# Nanobody variants against a DUF4384 domain-containing protein

Target, a bacterial DUF4384 domain-containing protein: MKTRGVIYHHKQLVFHNGFTGKKYLILLNSPGKNEPYLFVKTTSQKKDKPTTPGCIKNHSLFFIPSGKTFFKLDTWVQLFEIYPILPQDIDANKDITIDGSLNIKMIDDIVNCLFECEEDNISSVFKELLRPPIHDSLLKLKEKFDKSR

Starting nanobody, numbered sequentially along the chain: EVQLVESGGGLVQPGGSLTLSCAASGFSVRIYPMAWYRQAPGKKRELVAGINIDGNIKYMDSVKGRFTISRDNAKNSVYLQMNSLRAEDTAVYYCATSPIWRREDGNFEGLNLWGQGTLVTVSS

A model of the two together, with the target as the first chain:
């Protein structure tokens, strides 16, 4: 089972216009059995994109400056498109590899940005699938309470 | 292979009914928006009905109250029940989807996987 924030490289991603290309994808959820993975794609092509680090609400982008994460280049996470992929379609696909991960704080910030940008547009099914797992510190606190019984 | 196959078209008299079926293979209809489009001779394709993954439904105005879209996840299929058929409903009907959520897809635009179509003829 894969954890949110894992970075996939897809060599043959089919875009909305039917063309294909190589993209890094960020897993936004920690799916249970029979739940789809929800990915967003990234780009290092600036074009006219803003460079304010973090959430760029008016563009549905999250900007990651180079050199602080897995990404070696300035990278924009594109939050206006979500790629749902069933686990069996990932597990059997030779064009998809796991190349790295983002830390918990960054994936939390990306998912929060998605909700800030697109909450009124995202289906309730996707909202449910995007709920983060219990935070590690809360899990440690819960474990202390359970052991003190 | 990923595909959509429509069936159920045919010749029907005005006021009659037909049920169209769209069988999907290679993906689950549960997690993608599904739509019916139609194209009459000499006209642009137009959205007839769509159902998103939440189950929210959109109909074109001229078919509201006469047509019903539904999804059967167990059979991996989408249906269009057409009642009170009229001559202007004559068209080739297409099932369509896109395996990508985009903010604009709430209106079922930009669909890039299409069936080959099924002909519906409404004539006396």
């Amino acid at each position: 089972m894969k954890t949110r924030g894992v970075i996939y490289h897809h060599k043959q991603l089919v875009f909305h216009n039917g063309f294909t290309g190589k993209k890094y994808l960020i897993l936004l959820n920690s799916p249970g059995k029979n739940e789809p993975y929800l990915f967003v794609k990234t780009t290092s092509q600036k074009k006219d994109k803003p460079t304010t680090p973090g959430c760029i609400k008016n563009h549905s982008l999250f900007f990651i400056p180079s050199g602080k994460t897995f990404f070696k280049l300035d990278t924009w996470v594109q939050l206006f498109e979500i790629y749902p992929i069933l686990p069996q379609d990932i597990d059997a696909n030779k064009d998809i590899t796991i190349d790295g991960s983002l830390n918990i704080k960054m994936i939390d910030d990306i998912v929060n940005c998605l909700f800030e940008c697109e909450e009124d547009n995202i289906s309730s099914v996707f909202k449910e699938l995007l709920r983060p797992p219990i935070h590690d510190s809360l899990l440690k606190l819960k474990e202390k309470f359970d052991k003190s019984r | 292979e990923v595909q959509l196959v429509e069936s159920g078209g045919g010749l029907v008299q005005p006021g009659g009914s037909l049920t169209l079926s769209c069988a999907a293979s290679g993906f689950s209809v549960r997690i993608y928006p599904m739509a019916w489009y139609r194209q009459a001779p000499g006209k642009k394709r137009e959205l007839v009905a769509g159902i998103n993954i939440d189950g929210n439904i959109k109909y074109m105005d001229s078919v509201k109250g006469r047509f019903t879209i539904s999804r059967d996840n167990a059979k991996n299929s989408v249906y269009l029940q057409m009642n009170s058929l009229r001559a202007e409903d004559t068209a080739v009907y297409y099932c369509a989807t896109s395996p990508i959520w985009r903010r604009e897809d709430g209106n079922f635009e930009g669909l890039n996987l299409w069936g080959q179509g099924t002909l519906v003829t409404v004539s006396s």

None of these binders was made or assayed; all structures and binding effects are predictions.

## I31->Y + W101->Y

I31->Y + W101->Y was expected to reduce affinity relative to the starting sequence. Originally, I31 in CDR1 lay against target P36, P84 and L86. W101 in CDR3 nestled among target F80, E81, I82, E118, N121, I122 and F126, and its backbone hydrogen-bonded to that of I82. The variant could not be placed reliably on the target, leaving the cause unclear, and the starting design remained the parent sequence.

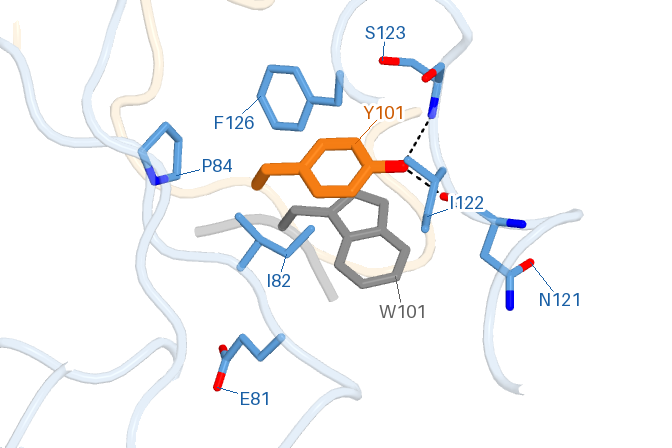
W101->Y near target I82, N121, I122 and F126, with the old side chain gray, the new one orange and target residues blue. Dashes in these pictures mark polar contacts in a single prediction; a bond that most other predictions lack is treated as absent in the text.

## I31->Y + P99->L

Predicted affinity increased with I31->Y + P99->L. Tyrosine 31 kept the contact with target P36 but exchanged P84 and L86 for the helix residues V125 and L129, a nonpolar surface that plausibly suited its ring. Binder position 99 in CDR3 only grazed target P84, before and after. Neither change was isolated, and both entered the parent sequence.

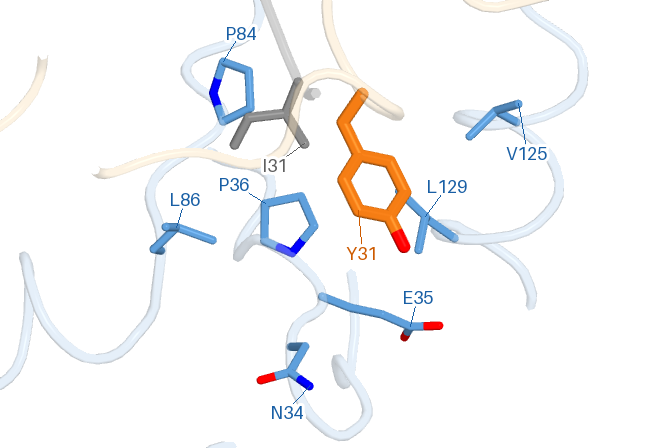
I31->Y among target P36, P84, L86, V125 and L129.

## G106->L

G106->L was expected to enhance affinity greatly. The CDR3 glycine had made no lasting contact with the target, whereas leucine rested against target N121. The larger side chain may have buried more surface, and replacing a flexible glycine may also have steadied the loop. L106 was carried forward.

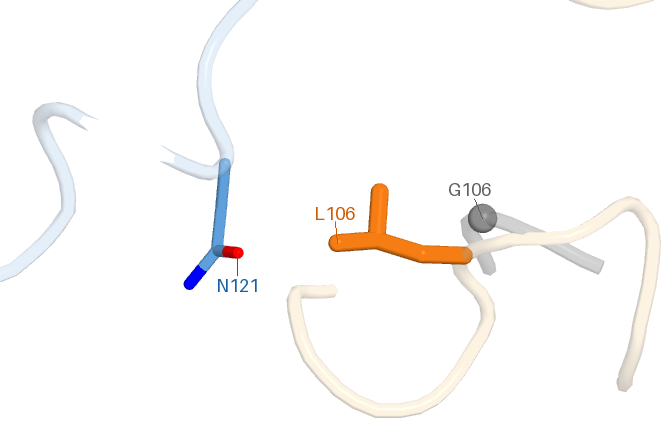
G106->L beside target N121.

## R30->V + R102->H

R30->V + R102->H underperformed the parent sequence in silico. In CDR1, valine lost the contact R30 had made with target V125. In CDR3, histidine touched target H16, F80 and E81, but lacked arginine's hydrogen bond to H16 and salt bridge to E81. A shorter, mostly neutral side chain was probably a poorer partner for that glutamate, although either change could have contributed. Neither was kept.

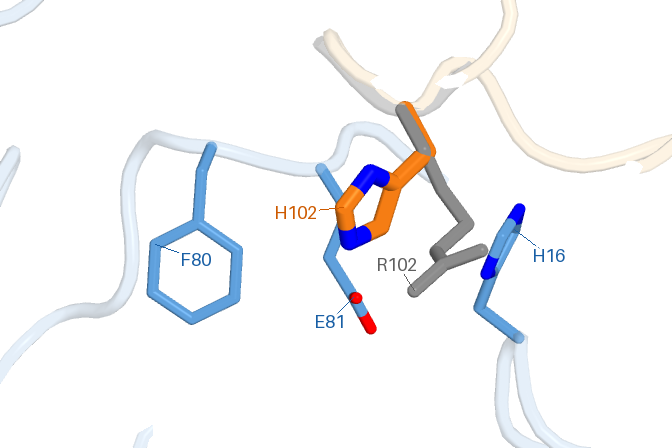
R102->H with target H16, F80 and E81.

## Y32->E + R102->A

With Y32->E + R102->A, predicted affinity decreased sharply. Y32 in CDR1 had leaned on target P84 and hydrogen-bonded to its backbone, while R102 had engaged target H16 and E81. No dependable model of the new complex emerged. Alanine cannot form a salt bridge, and added negative charge may have been unwelcome at an acidic site. The pair was dropped.

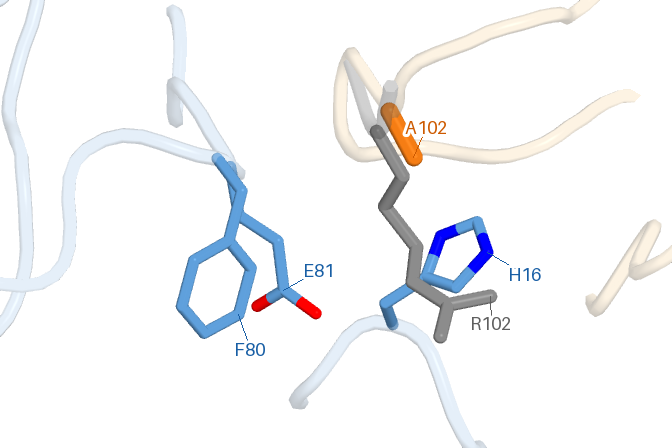
R102->A near target H16, F80 and E81.

## D54->I + R103->D

The D54->I + R103->D variant was expected to be a much weaker binder and was set aside. D54 in CDR2 had touched target S123 and S124, hydrogen-bonding to the S124 side chain and the backbone of S124 and V125. R103 in CDR3 had made a salt bridge with target E118 and a backbone hydrogen bond with F80. The variant's placement was uncertain, but isoleucine's side chain cannot hydrogen-bond, and aspartate 103 might have repelled E118.

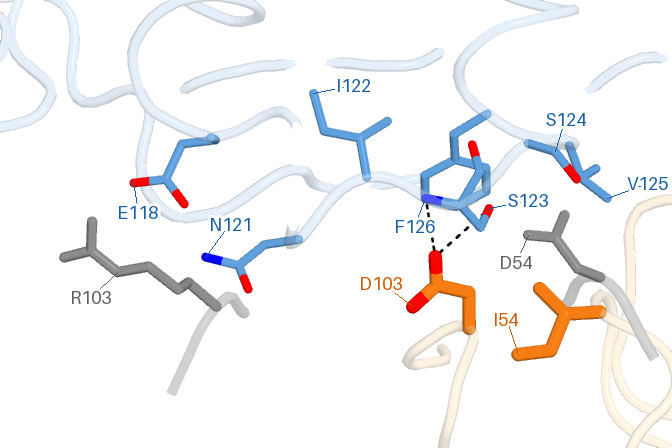
D54->I + R103->D around target E118, S123, S124 and V125.

## R30->K + D54->S

R30->K + D54->S was expected to reduce affinity substantially, so the parent sequence stood. R30 had touched target V125, and D54 had hydrogen-bonded to S124 and V125; the new contacts could not be modelled reliably. Aspartate often caps the exposed backbone NH groups at the start of a helix, and the shorter, uncharged serine may have done this less well. A cost from the lysine could not be excluded.

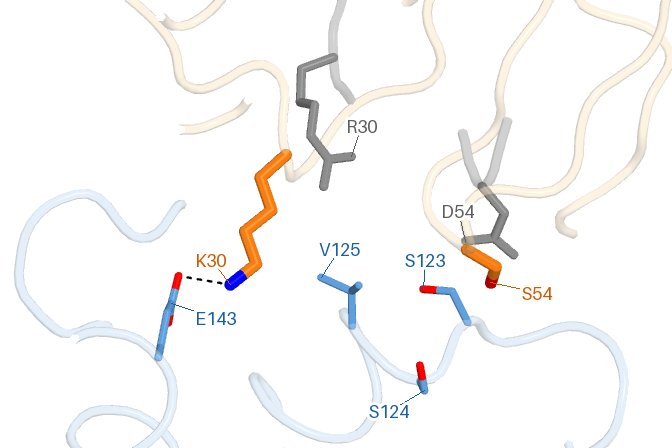
R30->K + D54->S with target S123, S124, V125 and E143.

## Y32->S + W101->Y

Y32->S + W101->Y outperformed the parent sequence in silico and replaced it. Serine 32 gave up target P84. Tyrosine 101 lost target F80, E81 and E118, retained I82, N121, I122 and F126, and added hydrogen bonds to the backbone of N121 and S123. Elsewhere, binder Y31 reached target F126, G110 hydrogen-bonded to target H16, and R103 gained target N121 while losing its F80 bond and its packing against E118.

Tyrosines 31 and 101 had fared poorly together in the first variant, so their effect apparently depended on the surrounding sequence.

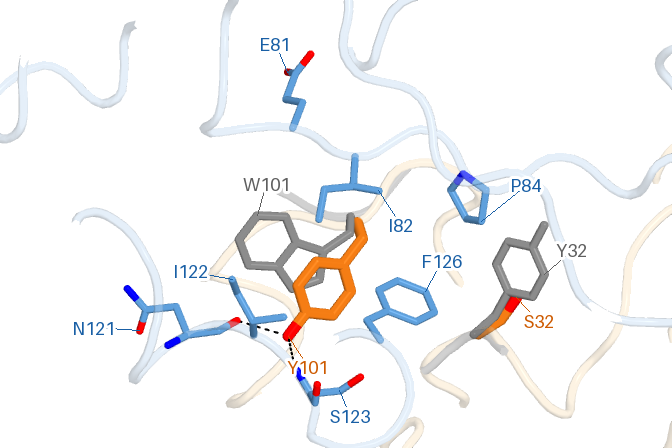
Y32->S + W101->Y near target I82, P84, N121, S123 and F126.

## V29->S + I57->T + E104->D

Predicted affinity decreased with V29->S + I57->T + E104->D. None of the original residues had steadily touched the target, and of the replacements only D104 did, meeting target S123 and pairing backbones with N121. Binder Y101 gained a bond to the target I122 backbone, but L106 left target N121, and G110 and N112 lost their bonds to target H16. CDR3 may have shifted at a net cost. The changes were discarded.

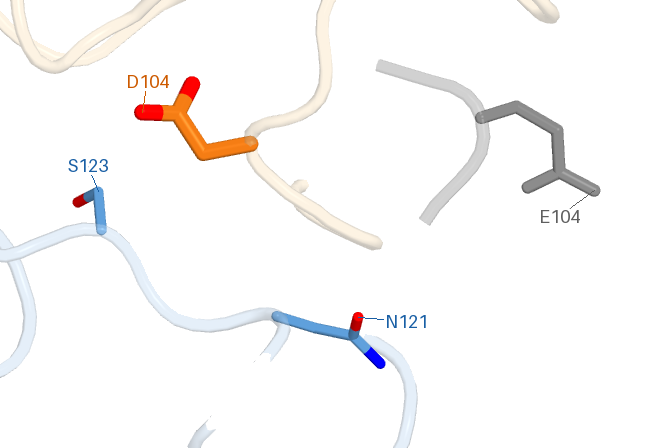
E104->D by target N121 and S123, with the old binder overlaid on the new pose.

## Y31->V + I100->F

Y31->V + I100->F underperformed by a wide margin in silico and was not retained. Valine 31 kept target P36 and F126 and picked up P84, but lost V125 and L129. Phenylalanine 100 met the same target residues as isoleucine: F15, H16, E81 and Y83. Contacts appeared elsewhere with target V14, F15 and L86, while packing against S124, I82 and N121 was lost. Shrinking one side chain and enlarging the other may have tilted the binder.

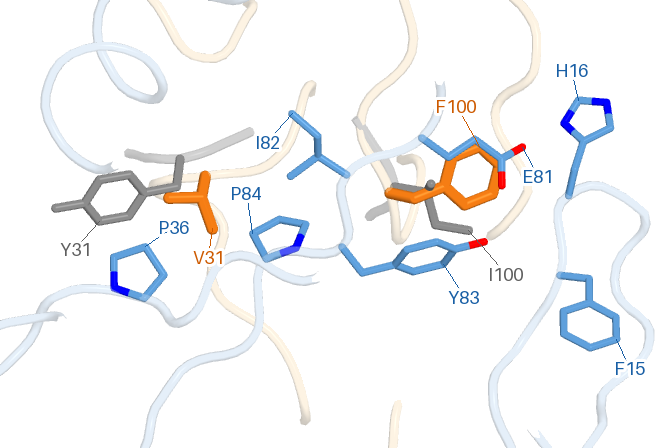
Y31->V + I100->F among target F15, H16, P36, Y83 and P84.

## R102->W

R102->W caused a large decrease in predicted affinity. Tryptophan lay against target F80 and hydrogen-bonded to its backbone, abandoning arginine's bond to H16 and salt bridge to E81. Binder E104 gained target N121 and S123, but L106 lost N121, and G110 and N112 lost target H16. This lone change suggested that arginine both complemented the local charge and helped position CDR3. R102 stayed.

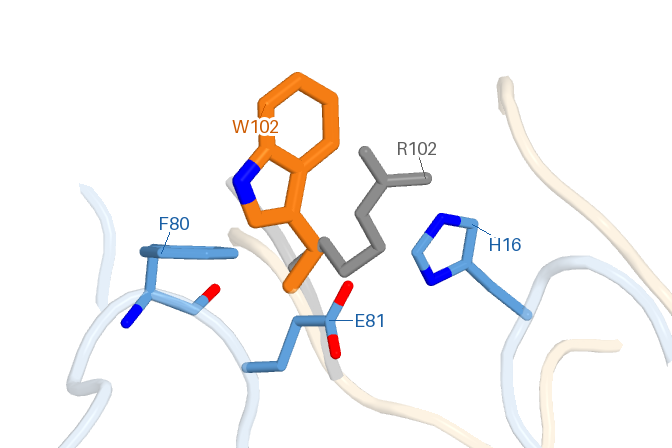
R102->W beside target H16, F80 and E81.

## G26->A + L106->Y

The G26->A + L106->Y variant was expected to be a weaker binder. Position 26 in CDR1 remained peripheral, brushing target D89 and now also L86. Tyrosine 106 failed to hold leucine's contact with target N121, perhaps because its long, flat side chain fitted less well there, though the alanine's share was unknown. The parent sequence was retained.

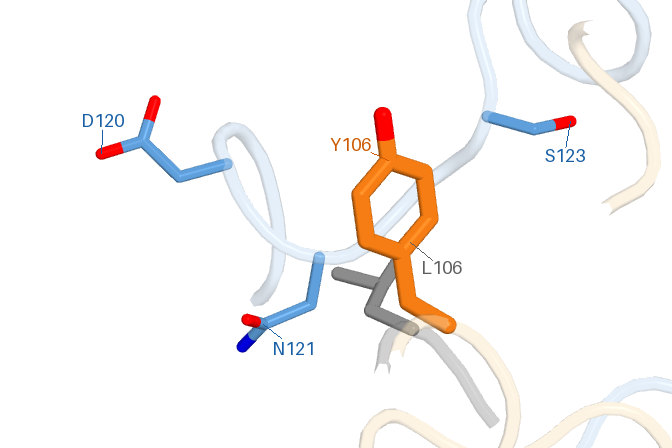
L106->Y near target D120, N121 and S123.

## I53->V + Y101->W + D105->N

I53->V + Y101->W + D105->N was expected to enhance affinity. Tryptophan 101 surrendered tyrosine's bonds to the target N121 and S123 backbone but recovered F80, E81 and E118. Valine 53 in CDR2 kept target S123 and V125 while losing F126, and position 105 had no stable contact either way. Binder R103 gained a hydrogen bond to target S60, whereas G110 lost its bond to H16 and R102 its packing against E81.

The broader ring or the removal of a negative charge may have helped. All three changes passed into the parent sequence.

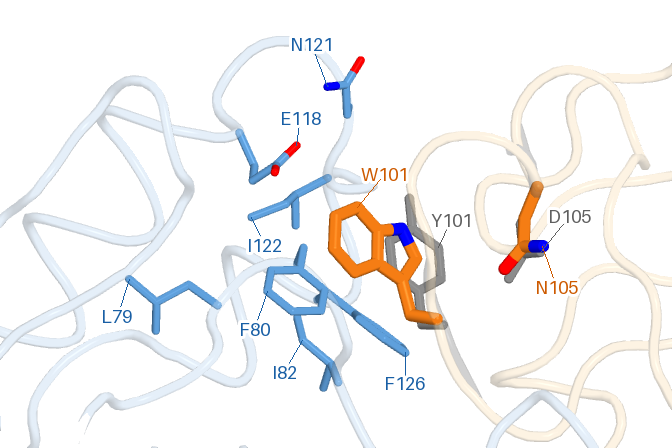
Y101->W + D105->N with target F80, I82, E118, N121 and F126.

## Y31->F

Y31->F left predicted affinity essentially unchanged. Phenylalanine still covered target P36, V125 and L129, though not F126. Binder R102 regained packing against target E81, and N112 lost its bond to H16. The ring seemed to matter more than the hydroxyl, and the parent sequence kept Y31.

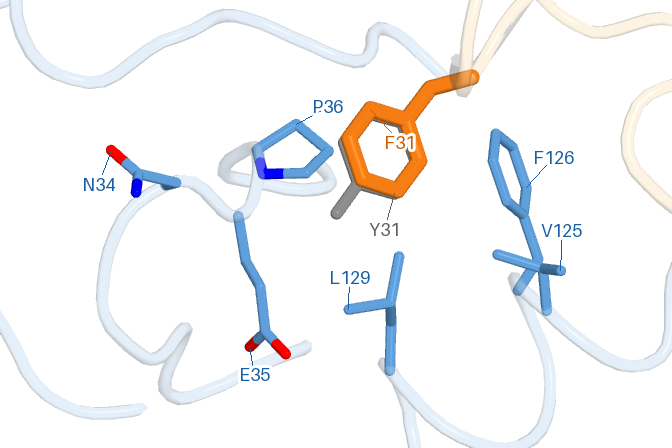
Y31->F among target P36, V125, F126 and L129.

## S28->D + L99->F

In silico, S28->D + L99->F underperformed the parent sequence and was not adopted. Position 28 in CDR1 touched target L86 as either residue, and position 99 traded a glancing contact with target P84 for packing against V14. These contacts did not explain the decline, although placing a charge beside a leucine could have been costly.

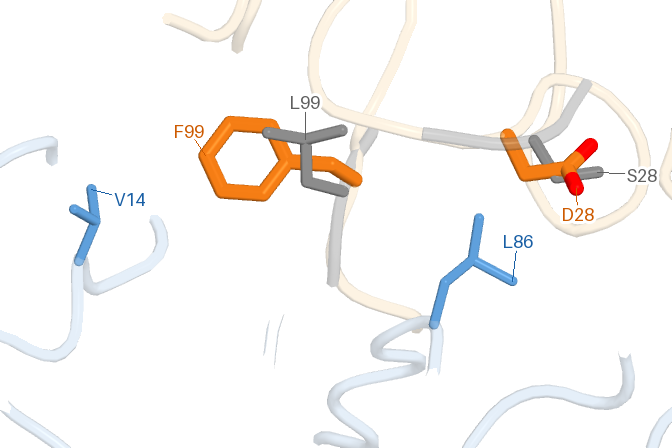
S28->D + L99->F with target V14 and L86.

## S28->E + I100->V + R102->L

Predicted affinity fell with S28->E + I100->V + R102->L. Glutamate 28 kept the contact with target L86, while the smaller valine 100 no longer reached target F15. Leucine 102 touched target H16 and E81 without arginine's hydrogen bond or salt bridge. That loss echoed the other R102 replacements, but its share could not be separated here. None of the changes was kept.

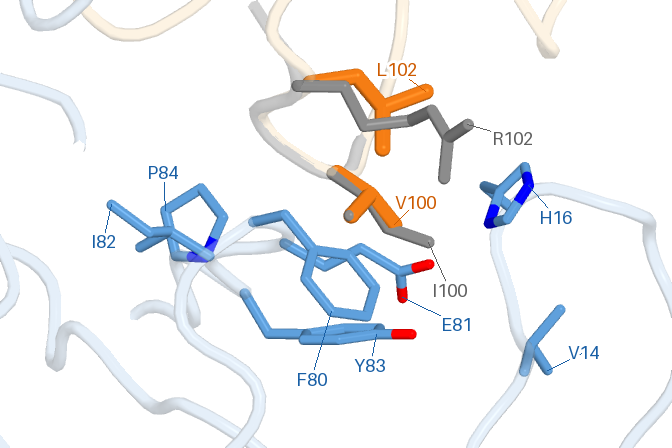
I100->V + R102->L near target H16, F80, E81 and Y83.

## V53->I + W101->Y

V53->I + W101->Y performed about as well as the parent sequence in silico. Isoleucine 53 regained target F126, and tyrosine 101 again exchanged target F80, E81 and E118 for bonds to the backbone of N121 and S123. Binder R102 gained packing against target E81, while R103 and N112 lost their bonds to S60 and H16, respectively. The tie hinted that N105, still present, had contributed to the earlier three-change gain. The parent sequence stood.

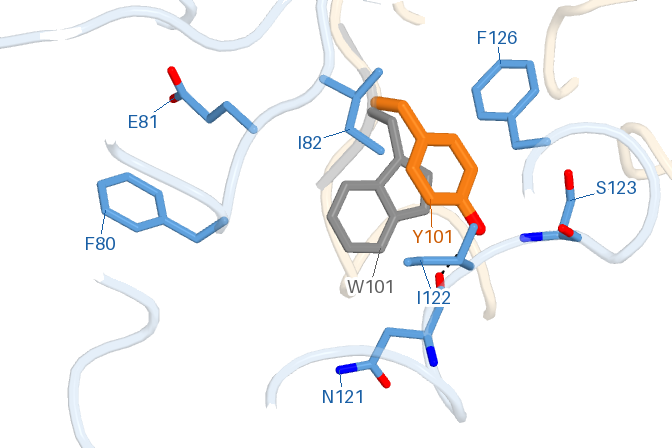
W101->Y among target F80, I82, N121, S123 and F126.

## Final sequence and what the predictions favor

The best design carried I31->Y + Y32->S + I53->V + P99->L + D105->N + G106->L. Its interface was modelled with confidence, and it was expected to be a far stronger binder than the start.

Final nanobody: EVQLVESGGGLVQPGGSLTLSCAASGFSVRYSPMAWYRQAPGKKRELVAGINVDGNIKYMDSVKGRFTISRDNAKNSVYLQMNSLRAEDTAVYYCATSLIWRRENLNFEGLNLWGQGTLVTVSS

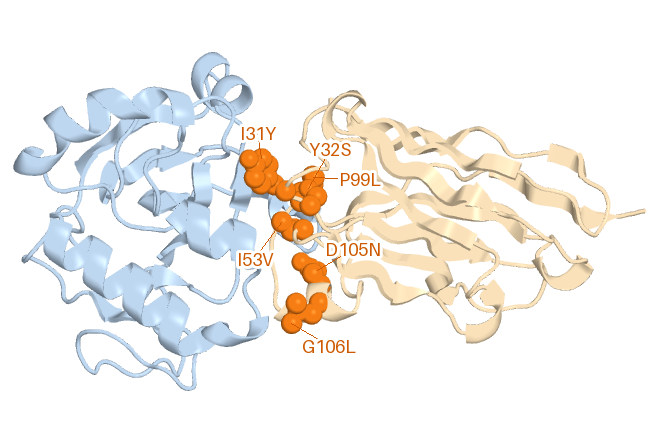
The whole final complex, with the target pale blue, the binder pale orange and side chains that differ from the start as orange spheres.

The predictions favored an interface carried largely by CDR3. Binder position 101 suited an aromatic residue lying against target I82, I122 and F126, its backbone paired with I82; tryptophan or tyrosine served, depending on context. Around it, I100 covered target F15, H16 and Y83, while R102 and R103 matched the acidic target residues E81 and E118. The clearest evidence, from single changes, supported arginine over tryptophan at 102 and leucine over glycine at 106, beside target N121.

In the other loops, the predictions favored tyrosine or phenylalanine at 31 against target P36, V125 and L129, valine or isoleucine at 53 against S123 and V125, and aspartate at 54 to hydrogen-bond with S124 and V125.

They argued against replacing binder D54 or R102, reversing the charge at 103, or disturbing the contact between L106 and target N121. Acidic residues at 28 or 32 and aromatic ones at 99, 100 or 106 also accompanied lower predicted affinity, though always alongside other changes.